Fitting a minibinder to retinoid-binding protein 7

A phenylalanine, the only aromatic residue of the site, sits on a short helix of retinoid-binding protein 7, a mammalian carrier protein. It and the neighbouring helix and loop residues are the target for an 84-residue minibinder with two helices. The structures here are modelled, so read every effect on binding as a prediction rather than a measurement.

Target sequence: MPADLSGTWNLLSSDNFEGYMLALGIDFATRKIAKLLKPQKVIEQNGDSFTIQTCSSLRNYLVKFKVGEEFEEDNKGLDNRKCTSLVTWENDKLTCVQRGEKKNRGWSHWIEGDQLHLEMFCEGQVCKQTFQRA

Starting binder: DKESKREKRAELRAIAAENQEDLRSLIRAKNNLIAILKELAGEDDPESKKRKKRIRSMIRELKREIKEAKRILASLKKKLYKFQ

Computed backbone of the complex, before any changes:
Amino acid sequence: MPADLSGTWNLLSSDNFEGYMLALGIDFATRKIAKLLKPQKVIEQNGDSFTIQTCSSLRNYLVKFKVGEEFEEDNKGLDNRKCTSLVTWENDKLTCVQRGEKKNRGWSHWIEGDQLHLEMFCEGQVCKQTFQRA
Amino acid sequence: DKESKREKRAELRAIAAENQEDLRSLIRAKNNLIAILKELAGEDDPESKKRKKRIRSMIRELKREIKEAKRILASLKKKLYKFQ
């Protein structure tokens, strides 16, 4: 029985977001602004279909996908790269591989206790974030 | 020696150029946030007030970063002057 990630989640902690953004080539000023944001994630899960919305004071981002089905992802407003992305379940972690110009790019979401965990990776950098239910 | 001194001076110039671009980026970002704040000037509901407060806090942080970037550039220019 796969984990249910649905909910409204507030950012609790973030580690090495700077390294991840540097790997993506995000400019200096954008990195400074991004570290000040406290995003809220709204995850809607219906079987294998997901909608993940990331809300902040400046922008809202939304991604929709079905587990096991490749989709074209346009990272407009982040690093502006297009990716062919695939999300699968790996050891109770919802894991995305984002294929494109950047090597080893992707993320994993999973639940431990009351917290949602997110790892974002690009090349040799890993950003680790935790979220608490709103 | 002459070769080492030329190499060090070139390195300092590259660092200064990078810092100058960072400063321009910070100023542009601050001005963009100020523009967003002006667009929200007539919005007085609680959500809009909270959003404006967060944007003002970001502007303050960018002003601190701009001041620091200017300080670093002044130090780099002083070092380059000594390597004439």

Each design adds substitutions to the template, meaning the best binder so far. Substituted residues always belong to the binder.

Q: What comes of tyrosine in place of Leu26, which packs against the target's Phe28 and Ala29, and threonine in place of Arg51, which hydrogen-bonds to the backbone of target Ser57?

A: The modelled interaction gets weaker, and the template stays. No reliable binding arrangement emerges. The ring may crowd the first contact, or threonine may be too short for the second.

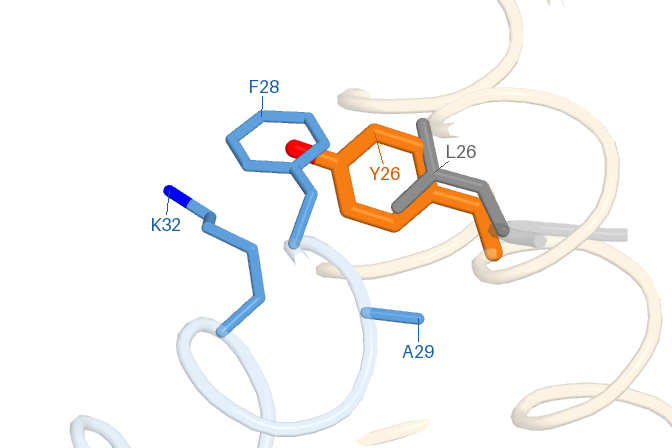
Tyrosine in place of Leu26 near target Phe28, Ala29 and Lys32, with the old side chain gray, the new one orange and target residues blue. Each close-up shows one of several predicted models, with close polar atoms joined by dashes; the text follows the consensus of the predictions, so the two can differ.

Q: How about asparagine in place of Asp22, which rests on target Phe28, and alanine in place of Ser48, which has no steady target contact?

A: The pair is expected to help and becomes the template. Asn22 still rests on Phe28, and Ala48 makes no contact. A neutral amide may suit the aromatic ring better than a negative charge, or alanine may steady the second helix.

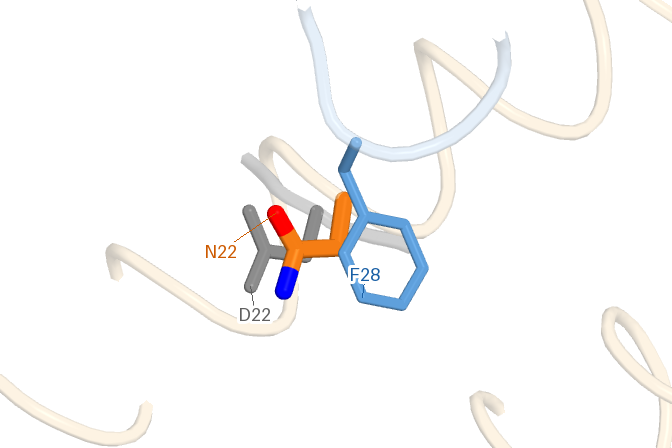
Asparagine in place of Asp22, beside target Phe28.

Q: What follows from alanine in place of Glu3 and arginine in place of Lys49, both off the interface?

A: The prediction is about the same, so neither is kept. Both positions stay clear of the target. Binder Ile55 now packs on target Leu58, and binder Met58 on target Leu36, without evident benefit.

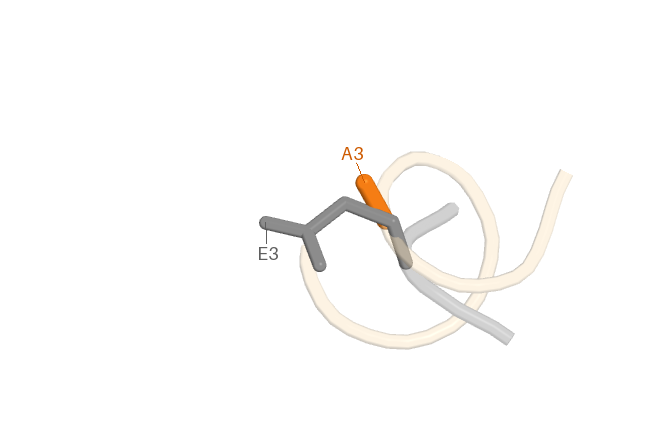
Alanine in place of Glu3, with no target residue close enough to draw.

Q: Ser25 hydrogen-bonds to the backbone of target Ala29, while Ile36 has no steady partner. What about isoleucine in place of Ser25 and methionine in place of Ile36?

A: The modelled interaction gets much weaker, and both are dropped. The binder's placement becomes uncertain. Isoleucine has no hydroxyl to make serine's hydrogen bond, a likely cost, though methionine may contribute.

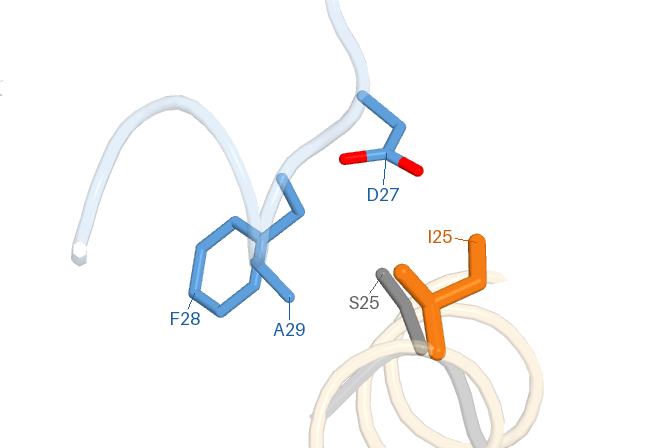
Isoleucine in place of Ser25, overlaid on the template's pose near target Asp27, Phe28 and Ala29.

Q: And valine in place of that same Ile36, with alanine in place of Ile55, which grazes target Ser57 and Leu58?

A: This is expected to hurt badly, and the template stands. No dependable complex is predicted. Such light contacts do not explain the loss; perhaps the isoleucines support the binder's own fold.

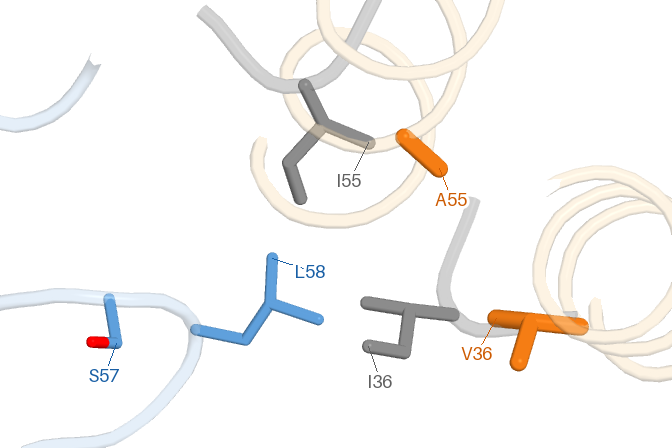
Alanine in place of Ile55 and valine in place of Ile36, with target Ser57 and Leu58.

Q: What does phenylalanine in place of Leu26 do alone, where leucine meets target Phe28 and Ala29?

A: It makes the modelled interaction much weaker and is discarded. The model cannot place the binder with confidence. Since phenylalanine is also hydrophobic, shape probably matters here, with a rigid ring fitting less well than leucine.

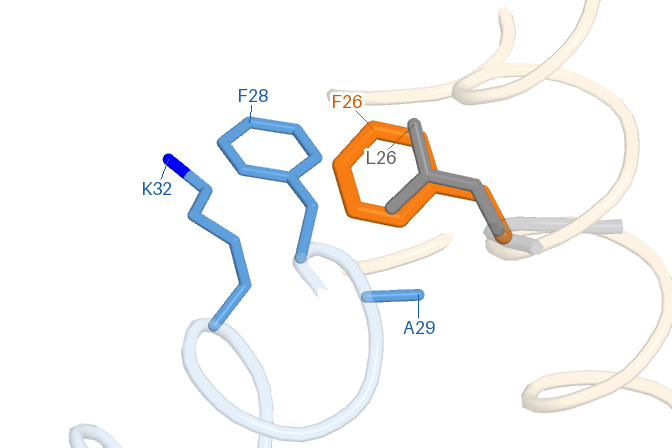
Phenylalanine in place of Leu26, near target Phe28, Ala29 and Lys32.

Q: Asn22 lies against target Phe28, and Arg51 packs on target Ser57 and bonds to its backbone. What of histidine in place of Asn22 and tyrosine in place of Arg51?

A: A large loss is predicted, so neither carries forward. The binding geometry is left unresolved. Either ring could be awkward where a more flexible polar side chain sat.

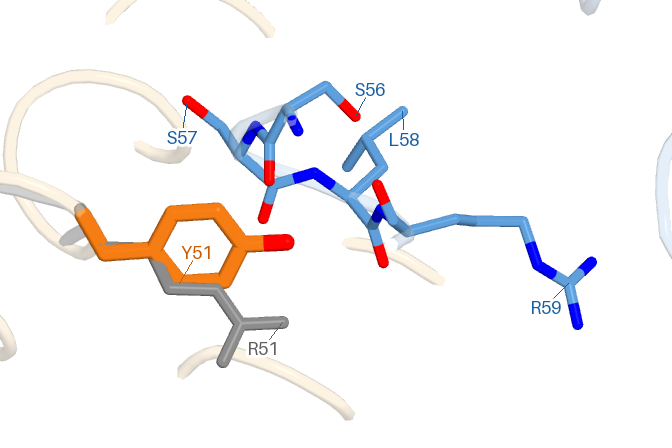
Tyrosine in place of Arg51, overlaid on the template's pose beside target Ser56, Ser57, Leu58 and Arg59.

Q: Glu65 packs against target Lys32 and forms a salt bridge with it, while Ala69 makes no contact. What happens with leucine in place of Glu65 and valine in place of Ala69?

A: The modelled interaction gets stronger, giving a new template. Leu65 packs on Lys32, Val69 stays off the target, and binder Ser25 gains a hydrogen bond to target Asp27. Covering lysine's hydrocarbon stem may be worth more than an exposed salt bridge, though valine's share is unknown.

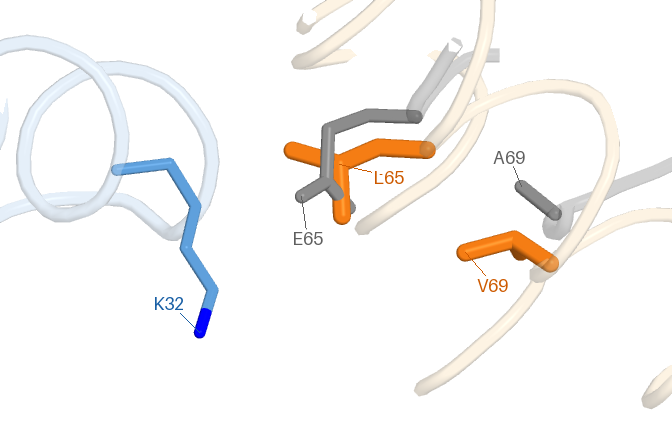
Leucine in place of Glu65 and valine in place of Ala69, with target Lys32.

Q: Ser25 now bonds to target Asp27 and Ala29, and Leu62 packs on target Ile33. What about aspartate in place of Ser25 and glycine in place of Leu62?

A: The pair is expected to hurt greatly and is set aside. No credible pose remains. Aspartate could repel Asp27, while glycine removes a hydrophobic side chain and tends to loosen helices.

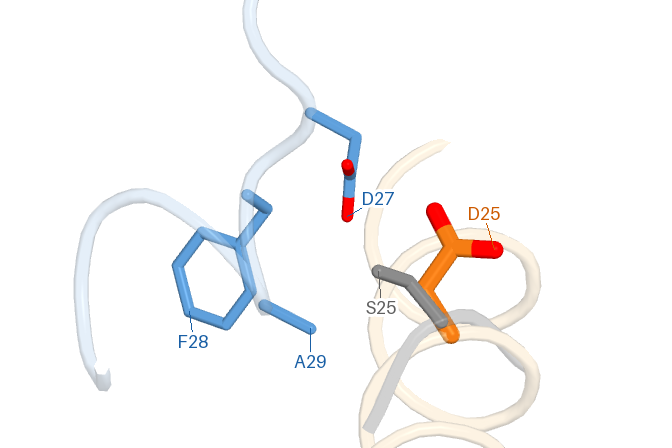
Aspartate in place of Ser25, near target Asp27, Phe28 and Ala29.

Q: What is the effect of tyrosine in place of Glu61, which lies against target Leu36?

A: This single substitution is expected to help, and the template takes it up. Tyr61 packs on both Lys32 and Leu36, and binder Met58 gains contact with target Ile33. The broad ring probably covers these nonpolar surfaces better than glutamate can.

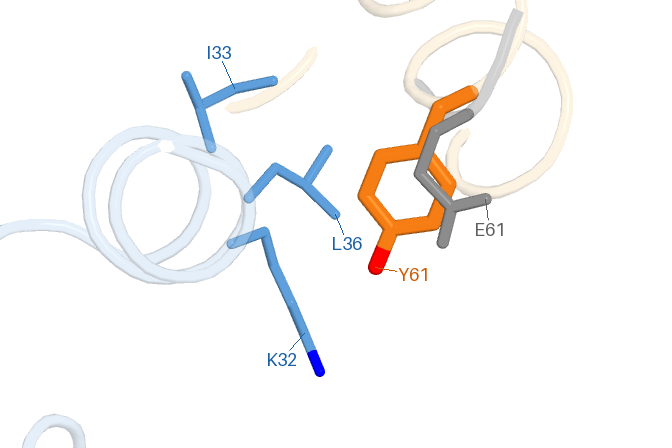
Tyrosine in place of Glu61, with target Lys32, Ile33 and Leu36.

Q: Leu26 meets target Phe28 and Ala29, and Met58 meets target Ile33 and Leu58. How does histidine in place of Leu26 fare with tyrosine in place of Met58?

A: The modelled interaction is far weaker, and the template is retained. The design has no trustworthy docked position. Histidine repeats the pattern of rings at 26, and tyrosine may be too bulky at 58.

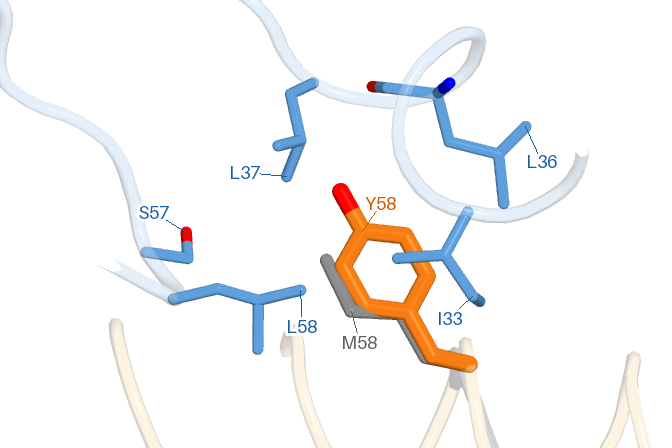
Tyrosine in place of Met58, overlaid on the template's pose among target Ile33, Leu36, Leu37, Ser57 and Leu58.

Q: What about methionine in place of Arg54, which hydrogen-bonds to target Ser57, and isoleucine in place of Met58, which packs on target Ile33 and Leu58?

A: Together they strengthen the modelled interaction and enter the template. Met54 packs against Ser57 instead of bonding to it, and Ile58 keeps the same partners. The stiffer isoleucine may fit more snugly, or removing arginine's charge may help.

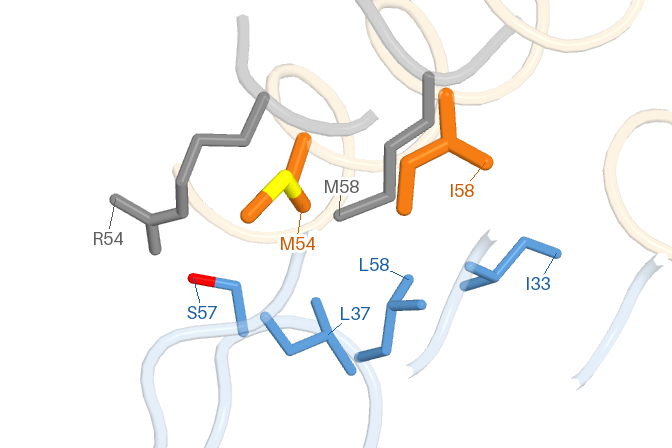
Isoleucine in place of Met58 and methionine in place of Arg54, with target Ile33, Leu37, Ser57 and Leu58.

Q: Ala35 has no target partner, and Arg51 now only brushes target Ser57 and Leu58. What of aspartate in place of Ala35 and lysine in place of Arg51?

A: The modelled interaction holds about level, and the template is unchanged. Asp35 makes no contact, while Lys51 hydrogen-bonds to the backbone of target Leu58. One long, positive side chain seems able to stand in for another.

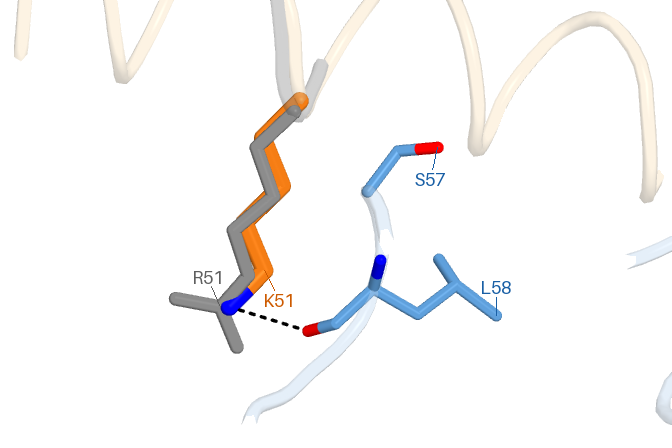
Lysine in place of Arg51, beside target Ser57 and Leu58.

Q: What comes of alanine in place of Ser4 and alanine in place of Lys78, neither of which contacts the target?

A: Little difference is expected, and neither is adopted. Both alanines lie near the binder's ends, apparently too remote to matter.

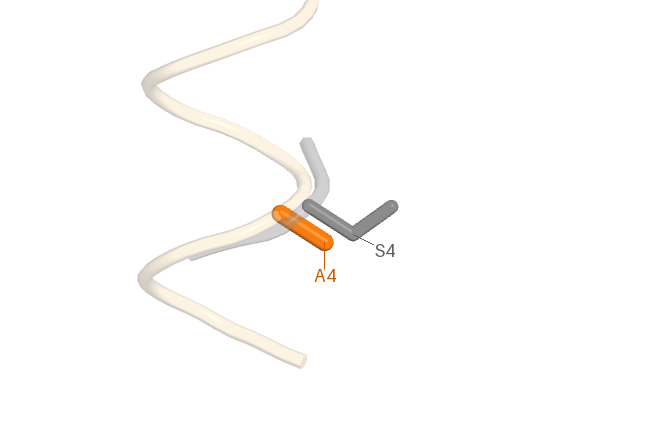
Alanine in place of Ser4, with no target residue within drawing range.

Q: Tyr61 covers target Lys32 and Leu36, and Leu62 meets target Ile33. What happens with asparagine in place of Tyr61 and alanine in place of Leu62?

A: The modelled interaction weakens sharply, so the template stays. Asn61 reaches only Leu36, and Ala62 loses Ile33. New packing of binder Leu33 on target Leu58, and binder Ile58 on target Leu36, does not compensate. The smaller side chains probably leave the hydrophobic patch poorly covered.

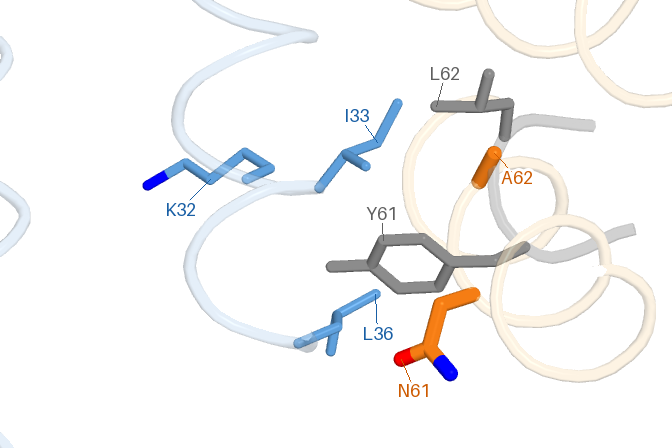
Asparagine in place of Tyr61 and alanine in place of Leu62, with target Lys32, Ile33 and Leu36.

Q: What about lysine in place of Arg51, still just brushing target Ser57 and Leu58, with aspartate in place of Gln84 at the binder's free end?

A: The prediction hardly moves, and neither is kept. Lys51 only skims Ser57, and Asp84 touches no target residue. Lysine's earlier hydrogen bond does not recur, suggesting it is incidental.

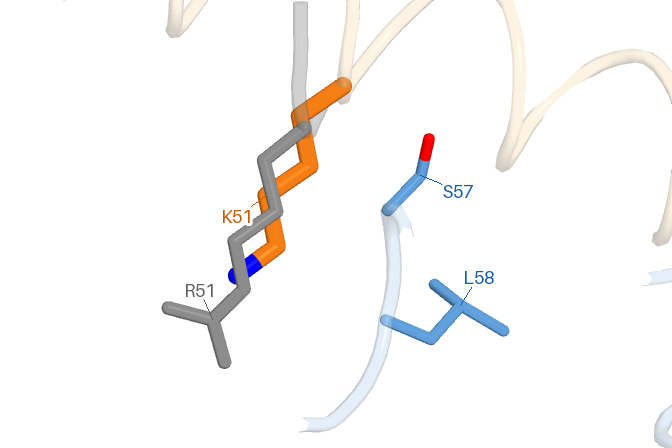
Lysine in place of Arg51, near target Ser57 and Leu58.

Q: Leu26 packs on target Phe28 and Ala29, while the binder's own Ala29 lightly touches target Ala29 and Ile33. What of isoleucine in place of Leu26 and proline in place of Ala29?

A: These are expected to hurt severely and are left out. No convincing complex appears. Proline probably disrupts the first helix, and isoleucine's different branching may also fit poorly.

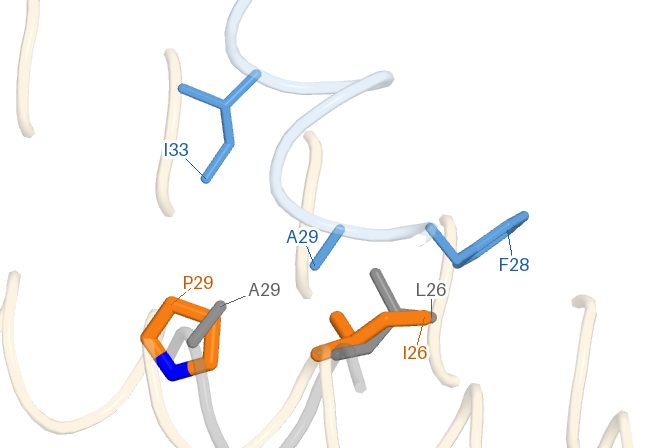
Isoleucine in place of Leu26 and proline in place of Ala29, with target Phe28, Ala29 and Ile33.

The best design overall is the template carrying Asn22, Ala48, Met54, Ile58, Tyr61, Leu65 and Val69. Its modelled interaction is far stronger than the starting binder's, and its interface is predicted with confidence.

Final binder: DKESKREKRAELRAIAAENQENLRSLIRAKNNLIAILKELAGEDDPEAKKRKKMIRSIIRYLKRLIKEVKRILASLKKKLYKFQ

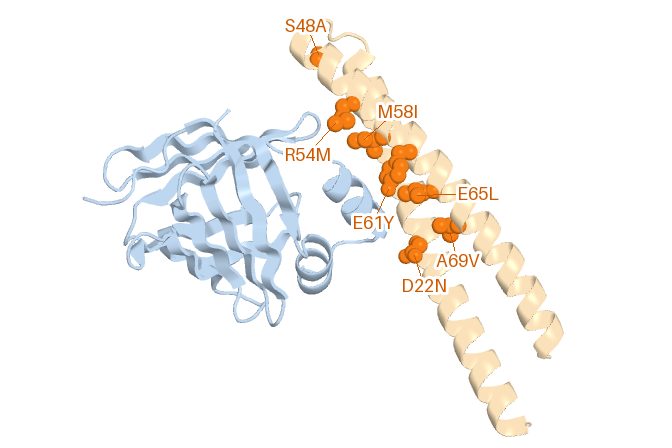
The final complex, with the target pale blue, the binder pale orange and side chains that differ from the start as orange spheres.

On the binder's first helix, the predictions favor neutral Asn22 against target Phe28, small Ser25 bonding to Asp27 and the Ala29 backbone, and Leu26 packed on Phe28 and Ala29. Every design that replaces Leu26 or Ser25 fares worse, though only phenylalanine at 26 is tested alone.

On the second helix they favor mostly hydrophobic cover: Met54 on target Ser57, Ile58 on Ile33 and Leu58, Tyr61 across Lys32 and Leu36, Leu62 on Ile33, and Leu65 along Lys32. Tyr61 is the only gain shown in isolation, and position 51 accepts arginine or lysine. The predictions argue against rings at 26 and, less directly, against bulk or negative charge at 25, smaller side chains at 55, 61 and 62, and proline or glycine within the contacting helices.